Engineering an antibody Fv against a Kytococcus nucleotidyl transferase domain protein

The starting design is an antibody Fv set against a helical, largely acidic face of a polymerase nucleotidyl transferase domain-containing protein from Kytococcus. All structures and binding effects described here are computational predictions, not measurements.

Target sequence: MLHTTPGRALARHRSELIALLARHGMTNPRVFGSVARREDVPGSDLDVLVDVTPQIDLLDLIDAAEEAEALLEVPVELVASRALRPGHEILRTAVAL

Starting Fv: VH: QVQLQQSDAELVKPGASVKISCKASGYTFTNYLMHWVKQKPEQGLEWIGYILPSAGTTKYNEKFKGKATLTADKSSSTAYMQLNSLTSEDSAVYFCKMRAVRYWGQGTTLTVSS VL: DIVMTQSQKFMSTSLGNRVSVTCKASQNIGTSLAWFQQKPGQSPKTLIYSASYRYSGVPDRFTGSGSGTDFTLTINNVQSEDLAEYFCQQYNSHPYTFGGGTKLEIK

Structure prediction before any mutation:
Amino acid sequence: MLHTTPGRALARHRSELIALLARHGMTNPRVFGSVARREDVPGSDLDVLVDVTPQIDLLDLIDAAEEAEALLEVPVELVASRALRPGHEILRTAVAL
Amino acid sequence: QVQLQQSDAELVKPGASVKISCKASGYTFTNYLMHWVKQKPEQGLEWIGYILPSAGTTKYNEKFKGKATLTADKSSSTAYMQLNSLTSEDSAVYFCKMRAVRYWGQGTTLTVSS
Amino acid sequence: DIVMTQSQKFMSTSLGNRVSVTCKASQNIGTSLAWFQQKPGQSPKTLIYSASYRYSGVPDRFTGSGSGTDFTLTINNVQSEDLAEYFCQQYNSHPYTFGGGTKLEIK
């Protein structure tokens, strides 16, 4: 798949992605950005919002995103929900996997 | 404790192939990317690519497509890099590293001599 | 490919001084930058990730700063064990690329 969209990649690997995130202590994954709006094109990021425990730091998010990118073969960004202010648009509009 | 143990130094002739190993311990091998990096004797680091052992997926720096082949053996927790059609330009120290920014192996020196 | 430039190949300093190693990316990489230290005959080891976060076990006299294209590693109170080469690496996009390195000498 030379030019797959993040939405198609997610559809093919949804359960694997959820399991990967869970192994990293990351739960309640939701998508936001272009995939959530169904505007994603080849080259777009897959933007994923996750809940984490206090022990999970920024380096863990970087590692998990890199592994998710390897799995899905599209760029992945992970954002922890606690890094966002209450009422943030992402928190209100993200769509459950 | 995470440990990446690489195979011993190699001295090989031009045109040959070599397979460098990286045995992982202290973590769940199949769950994390294994990267490979080339360092020329004076310096200069080049990212070769990675493998995700659980899925077998790979990504290569375009410069190394056709030169390097990355594989993993899940049963032995060992990643491999094969280098083909060796020339003196392939003489370098090769490192495996776990994850993008965490742990490095000790390095494997490859000398390609005519 | 994103080119990472470390304009200073060599730097010389005295014990206790402050030095700054710079790294410039050819395009915006946000904060997806790591700094590595490599002592002679050893594997690199991680000092800084995400431009400014110290890796576990790294002394607090090492600090990283910058975002976008301009990044700095600052070593305060330079110690004799800091004799090494320092590399930056971007991990924003493939292929990941490294700076050419800066060798720190202590006179």

Numbering is sequential along each chain. Antibody residues are labelled heavy or light, and unlabelled residues belong to the target.

Heavy H35, light Y96 and the backbone of heavy A100 hydrogen-bond to the target's E66. In CDR-H3, heavy R99 forms a salt bridge with D63, and heavy R102 with D60 and D63. Light Y49, Y53 and Y55 cover the hydrophobic patch at L58 and L59, while heavy Y50 and L52 lie against A70 and heavy N31 reaches R23. Each variant is compared with the reference, the best design so far, which is initially this Fv.

Following heavy L33→N, the complex shows unchanged predicted binding. The leucine in CDR-H1 rests against E66, E67 and A70, whereas asparagine hydrogen-bonds to the side chain and backbone of E66. The polar bonds apparently make up for the lost packing and no more, so leucine stays.

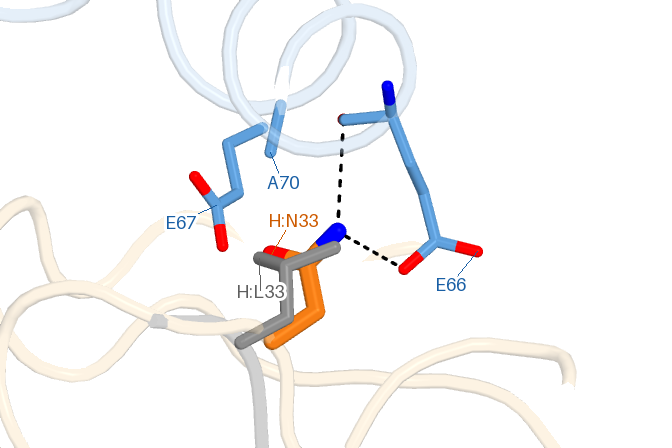
Heavy L33→N beside target E66, E67 and A70, with the old side chain gray, the new one orange and target residues blue. In every panel, a dashed line is a polar contact in that particular model; the text follows the consensus of the predictions, so the two can differ.

The predicted effect of light Y53→F on binding is neutral. Both rings lie against L58 from CDR-L2, and light Y96 picks up some packing on E66. The tyrosine hydroxyl seems to contribute little, and the reference is unchanged.

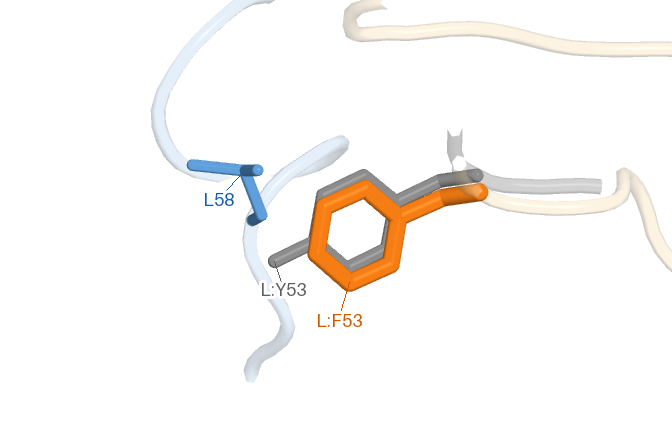
Light Y53→F beside target L58.

The light Y49→D variant's modelled grip on the target is looser than before. This framework tyrosine covers L59, and with aspartate in its place the complex cannot be positioned reliably. A short, charged side chain is probably a poor partner for a leucine on an already acidic surface. Tyrosine is kept.

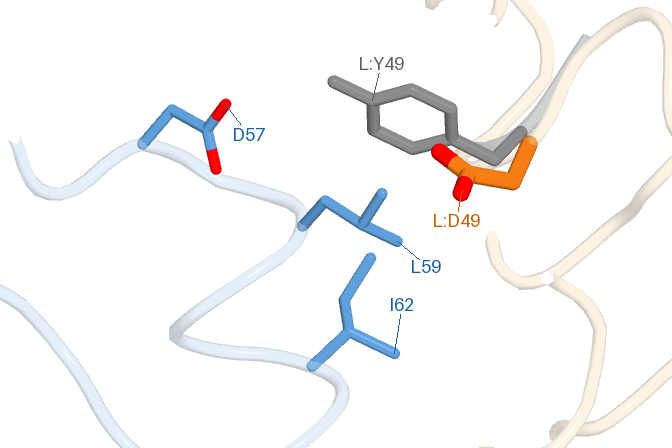
Light Y49→D, overlaid on the earlier design's pose, with target D57, L59 and I62.

For heavy N31→D/heavy L33→I/light Y96→K, predicted affinity is similar to that of the reference. Heavy D31 turns a hydrogen bond with R23 into a salt bridge, and heavy I33 packs much as leucine does. Light K96, despite its complementary charge, only grazes E66 where tyrosine makes a hydrogen bond. Elsewhere, light S50 meets L58 and light H94 bonds to E69. Gains and losses may cancel, and none of these substitutions is retained.

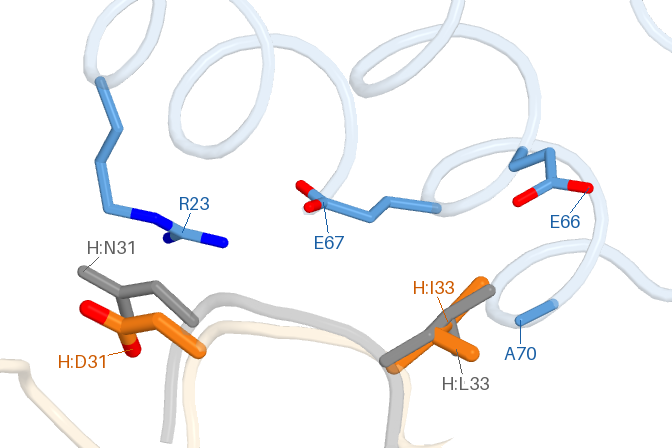
Heavy N31→D and heavy L33→I with target R23, E66, E67 and A70.

With light Y53→T, computed binding comes out stronger than for the reference. Threonine gives up the ring's contact with L58 and makes no lasting contact of its own. Light Y96 gains packing on E66, but it also does so in the neutral phenylalanine variant, so the contacts do not explain the improvement. This variant becomes the reference.

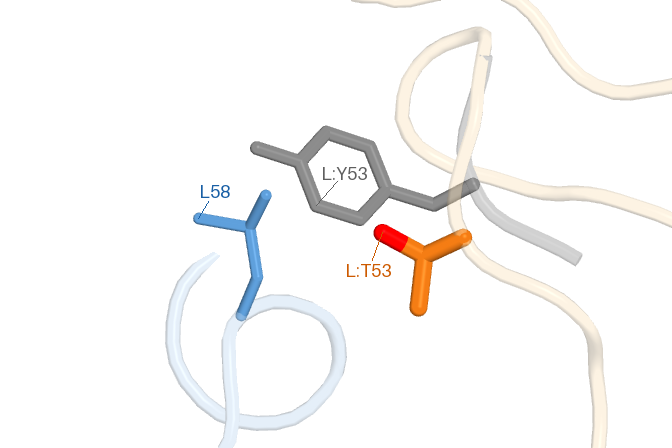
Light Y53→T near target L58.

Following heavy R99→M/light S50→W/light Y96→G, the complex shows impaired predicted binding. Methionine still lies against D63 but cannot form the salt bridges that arginine makes with D63 and E67 in the current reference. Glycine abandons E66. Tryptophan extends the serine's contact with L58 to I62 and bonds to the L58 backbone, and the heavy A100 backbone gains a bond to D63. These additions evidently fall short, although no single substitution can be blamed. The set is discarded.

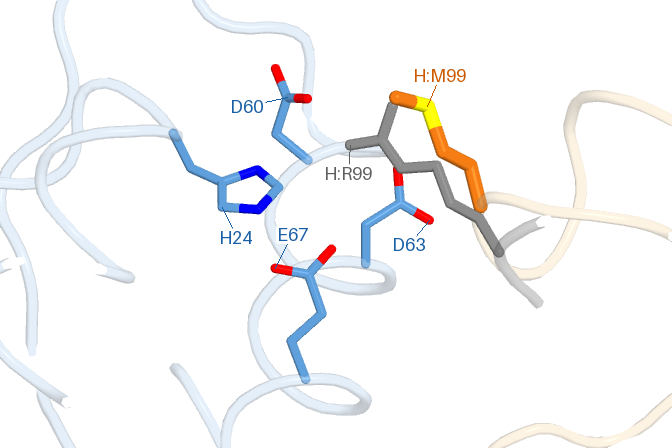
Heavy R99→M among target H24, D60, D63 and E67.

The effect of light H94→Y on binding, judged against the reference, is a predicted reduction. The CDR-L3 histidine hydrogen-bonds to E69, whereas tyrosine only packs against it. The interface also shifts: heavy H35 and V101 gain packing, but heavy R99 loses its salt bridge to E67, heavy L52 leaves A70 and light Y96 no longer packs on E66. The lost polar interactions may account for the decline, and histidine stays.

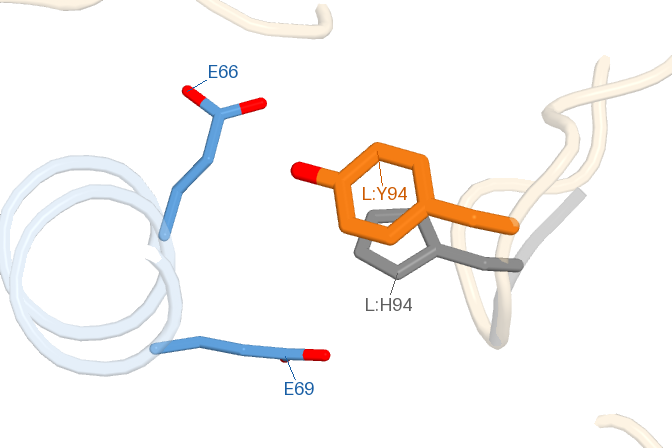
Light H94→Y beside target E66 and E69.

The heavy R99→G variant's predicted grip is far tighter than before. The salt bridges to D63 and E67 disappear, and glycine only brushes D63 and E66. Its neighbours rearrange, with heavy Y32 moving from H24 and E67 onto D63, heavy L52 reaching E67 and the heavy N31 backbone bonding to H24. Light Y96 loses its packing on E66. A plausible reading is that arginine's bulk costs more than its charge repays, and that removing it lets the loops settle against the helix. This variant becomes the reference.

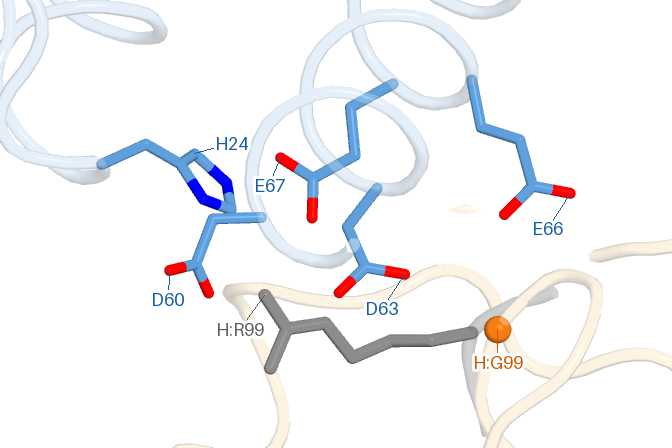
Heavy R99→G among target H24, D60, D63, E66 and E67.

For light H94→Y on this new background, predicted affinity is similar to that of the reference. Tyrosine again packs against E69, but the histidine it replaces now hardly reaches that residue. With no hydrogen bond to lose, the exchange seems to cost nothing, which shows how a substitution's effect can depend on the rest of the design. It is not adopted here.

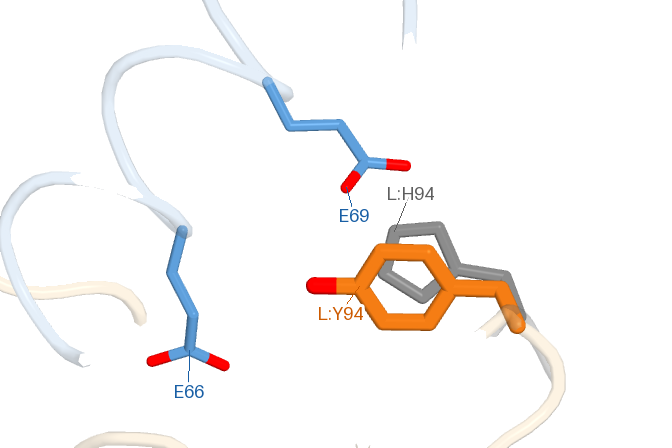
Light H94→Y with target E66 and E69, on the heavy G99 background.

With heavy G99→N, computed binding comes out about equal to the reference. Asparagine hydrogen-bonds to D63 and E67 and rests against E66, and heavy L33, L52 and T57 gain contacts at A70 and L71. However, the new contacts that heavy N31, Y32 and L52 make with glycine present are lost. A compact polar residue can apparently pay for the room it takes, but glycine remains.

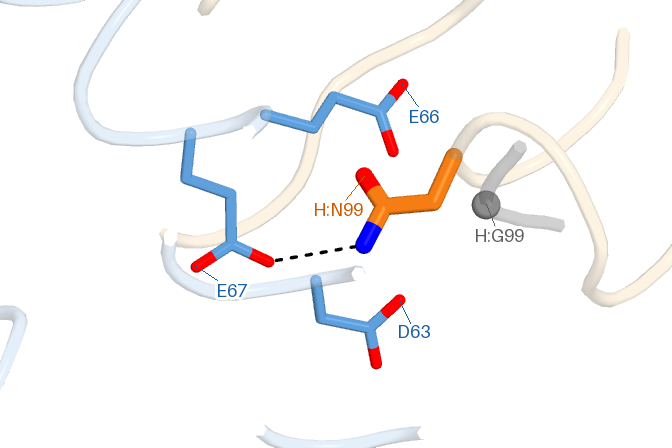
Heavy G99→N beside target D63, E66 and E67.

Following heavy R102→Q/light Y91→H/light Y96→D, the complex shows impaired predicted binding. Glutamine keeps the contact with L59 but offers only a hydrogen bond to D63 in place of salt bridges to D60 and D63. Light H91 meets I62 as tyrosine does, while light D96 replaces a hydrogen bond to E66 with a nearby negative charge. Lost attraction and added repulsion probably outweigh a new backbone bond from heavy A100 to D63. The reference stands.

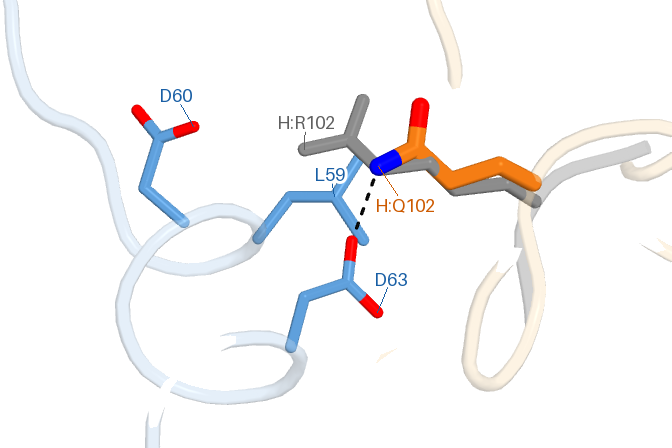
Heavy R102→Q beside target L59, D60 and D63.

The predicted effect of heavy N31→D/heavy Y32→E/light Y96→N is a reduction in binding. Heavy D31 forms a salt bridge with R23, but the backbone bond to H24 goes. Heavy E32 puts a carboxylate close to D63 and E67, where tyrosine packs against D63. Light N96 scarcely reaches E66, and the heavy A100 backbone lets go of it too. Repulsion and poorer coordination of E66 are likely causes, despite new contacts around E69, A70 and L71. None of the substitutions is kept.

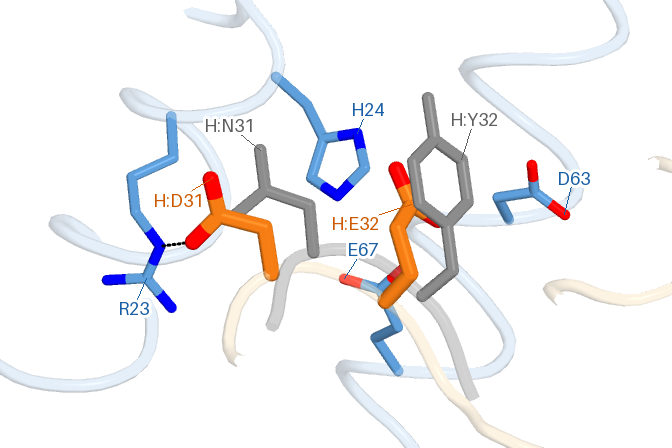
Heavy N31→D and heavy Y32→E with target R23, H24, D63 and E67.

The light H94→R variant's modelled grip is no tighter or looser than before. Where histidine barely reaches E69, arginine packs against it, forms a salt bridge and also bonds to the E66 backbone. Heavy L33 gains contact with A70 as well. The cost of desolvating and ordering a long, charged side chain may offset these additions, and the reference is unchanged.

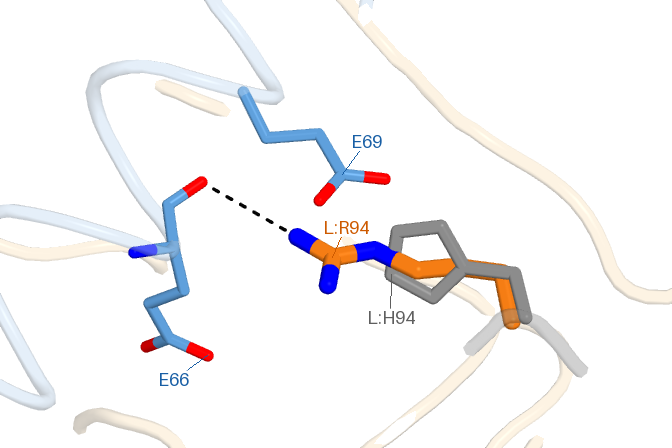
Light H94→R beside target E66 and E69.

For heavy P53→A/heavy T57→I/light H94→Y, predicted affinity is higher than that of the reference. In CDR-H2, isoleucine packs against A70, which threonine only skims, while heavy L52 withdraws from it. Neither proline nor alanine at heavy 53 holds a contact with the target, so any effect there is presumably indirect. Light Y94 lies against E69. Because that substitution alone is neutral on the same reference, the gain probably requires one or both heavy-chain substitutions. All three are carried forward in the new reference.

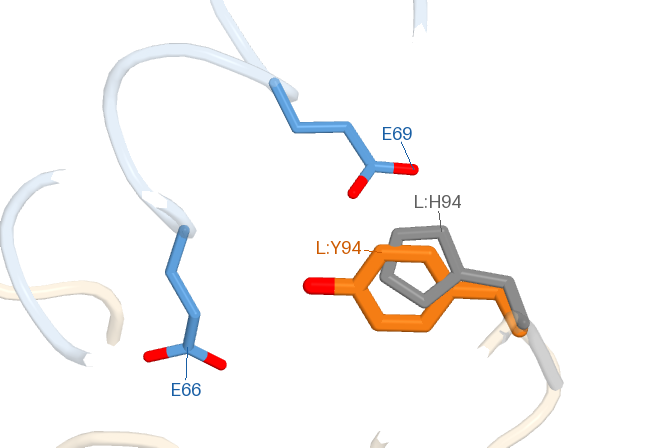
Light H94→Y with target E66 and E69, in the variant also carrying heavy P53→A and T57→I.

With heavy A55→Y/heavy I57→G/heavy R102→G, computed binding comes out far weaker than for the reference. Tyrosine reaches the target where alanine does not, bonding to R23 and resting on L71. The glycines, however, remove the packing of heavy I57 on A70 and everything heavy R102 does at L59, D60 and D63. These losses probably dominate, though their shares cannot be separated. The variant is discarded.

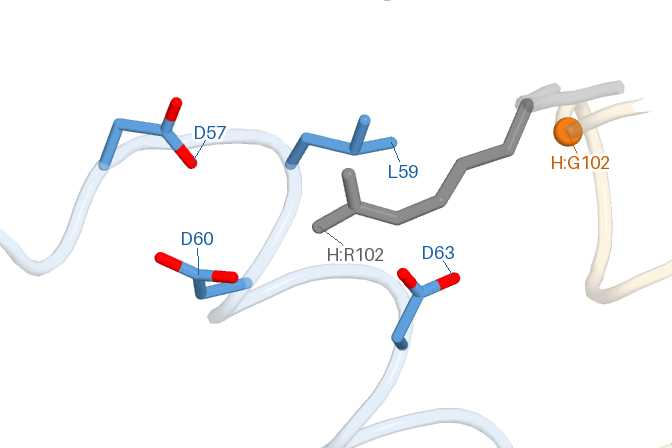
Heavy R102→G near target D57, L59, D60 and D63.

Following heavy G99→I, the complex shows severely impaired predicted binding. Isoleucine presses against D63, and heavy Y32 regains contact with H24, as in the starting design. Unlike asparagine, this branched, nonpolar side chain takes up room without offering the surrounding carboxylates a hydrogen bond, which may explain the large penalty. Glycine stays.

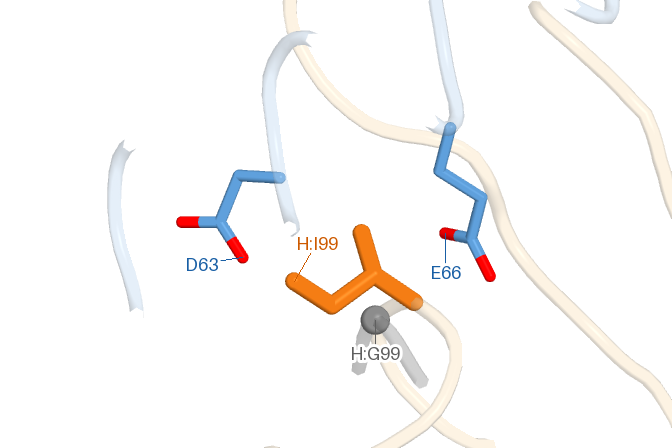
Heavy G99→I beside target D63 and E66.

The effect of heavy G99→S/heavy A100→I/heavy R102→K, judged against the reference, is a reduction in predicted binding. Serine hydrogen-bonds to D63, and isoleucine preserves the alanine's packing and backbone bond at E66. Lysine keeps L59 and the salt bridge to D63 but loses D60, perhaps because its amine cannot span carboxylates as a guanidinium group can. Heavy L33 gains A70, but light Y91 leaves I62 and light Y96 loses its bond to E66, so the decline may have several sources. The reference stands.

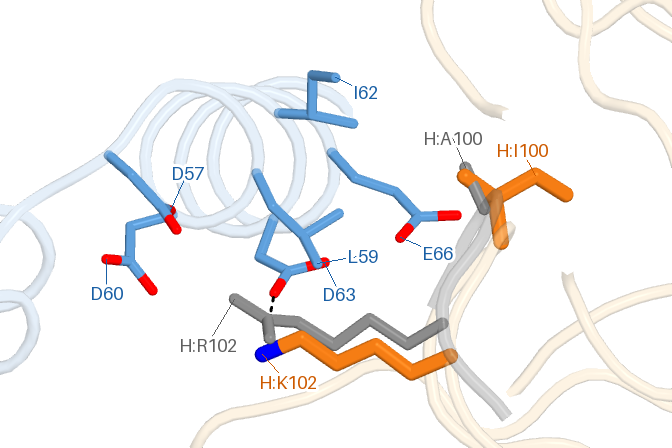
Heavy A100→I and heavy R102→K with target D57, L59, D60, I62, D63 and E66.

The best design overall carries heavy P53→A/T57→I/R99→G and light Y53→T/H94→Y. Its interface is modelled with confidence, and it is predicted to bind far better than the starting Fv.

Final Fv: VH: QVQLQQSDAELVKPGASVKISCKASGYTFTNYLMHWVKQKPEQGLEWIGYILASAGITKYNEKFKGKATLTADKSSSTAYMQLNSLTSEDSAVYFCKMGAVRYWGQGTTLTVSS VL: DIVMTQSQKFMSTSLGNRVSVTCKASQNIGTSLAWFQQKPGQSPKTLIYSASTRYSGVPDRFTGSGSGTDFTLTINNVQSEDLAEYFCQQYNSYPYTFGGGTKLEIK

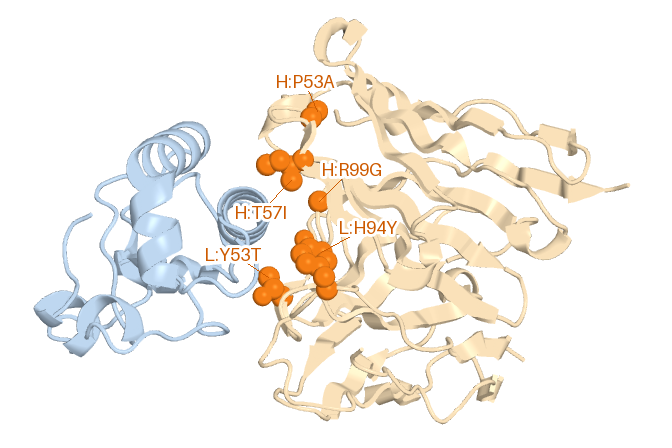
The whole final complex, with the target pale blue, the Fv pale orange and side chains that differ from the start as orange spheres.

Against this target, the predictions favor hydrogen-bond donors around E66, supplied by heavy H35, light Y96 and the heavy A100 backbone, and an arginine at heavy 102 spanning D60 and D63. Every replacement of that arginine accompanies a predicted loss, although always alongside other substitutions. They also favor aromatic cover for L58, L59 and I62 from light Y49, Y55 and Y91, with the smaller threonine preferred at light 53. At A70, the best design uses hydrophobic packing from heavy Y50 and I57.

Heavy 99 is best left as glycine or given a compact polar side chain such as asparagine, and with glycine there, light 94 accepts histidine, tyrosine or arginine. The predictions argue against bulk at heavy 99, against aspartate at light 49 and, less directly, against acidic residues at heavy 32 and light 96, which face the target's carboxylates. Even on this acidic surface, a positive charge appears useful only where it fits, and an extra salt bridge does not by itself promise stronger predicted binding.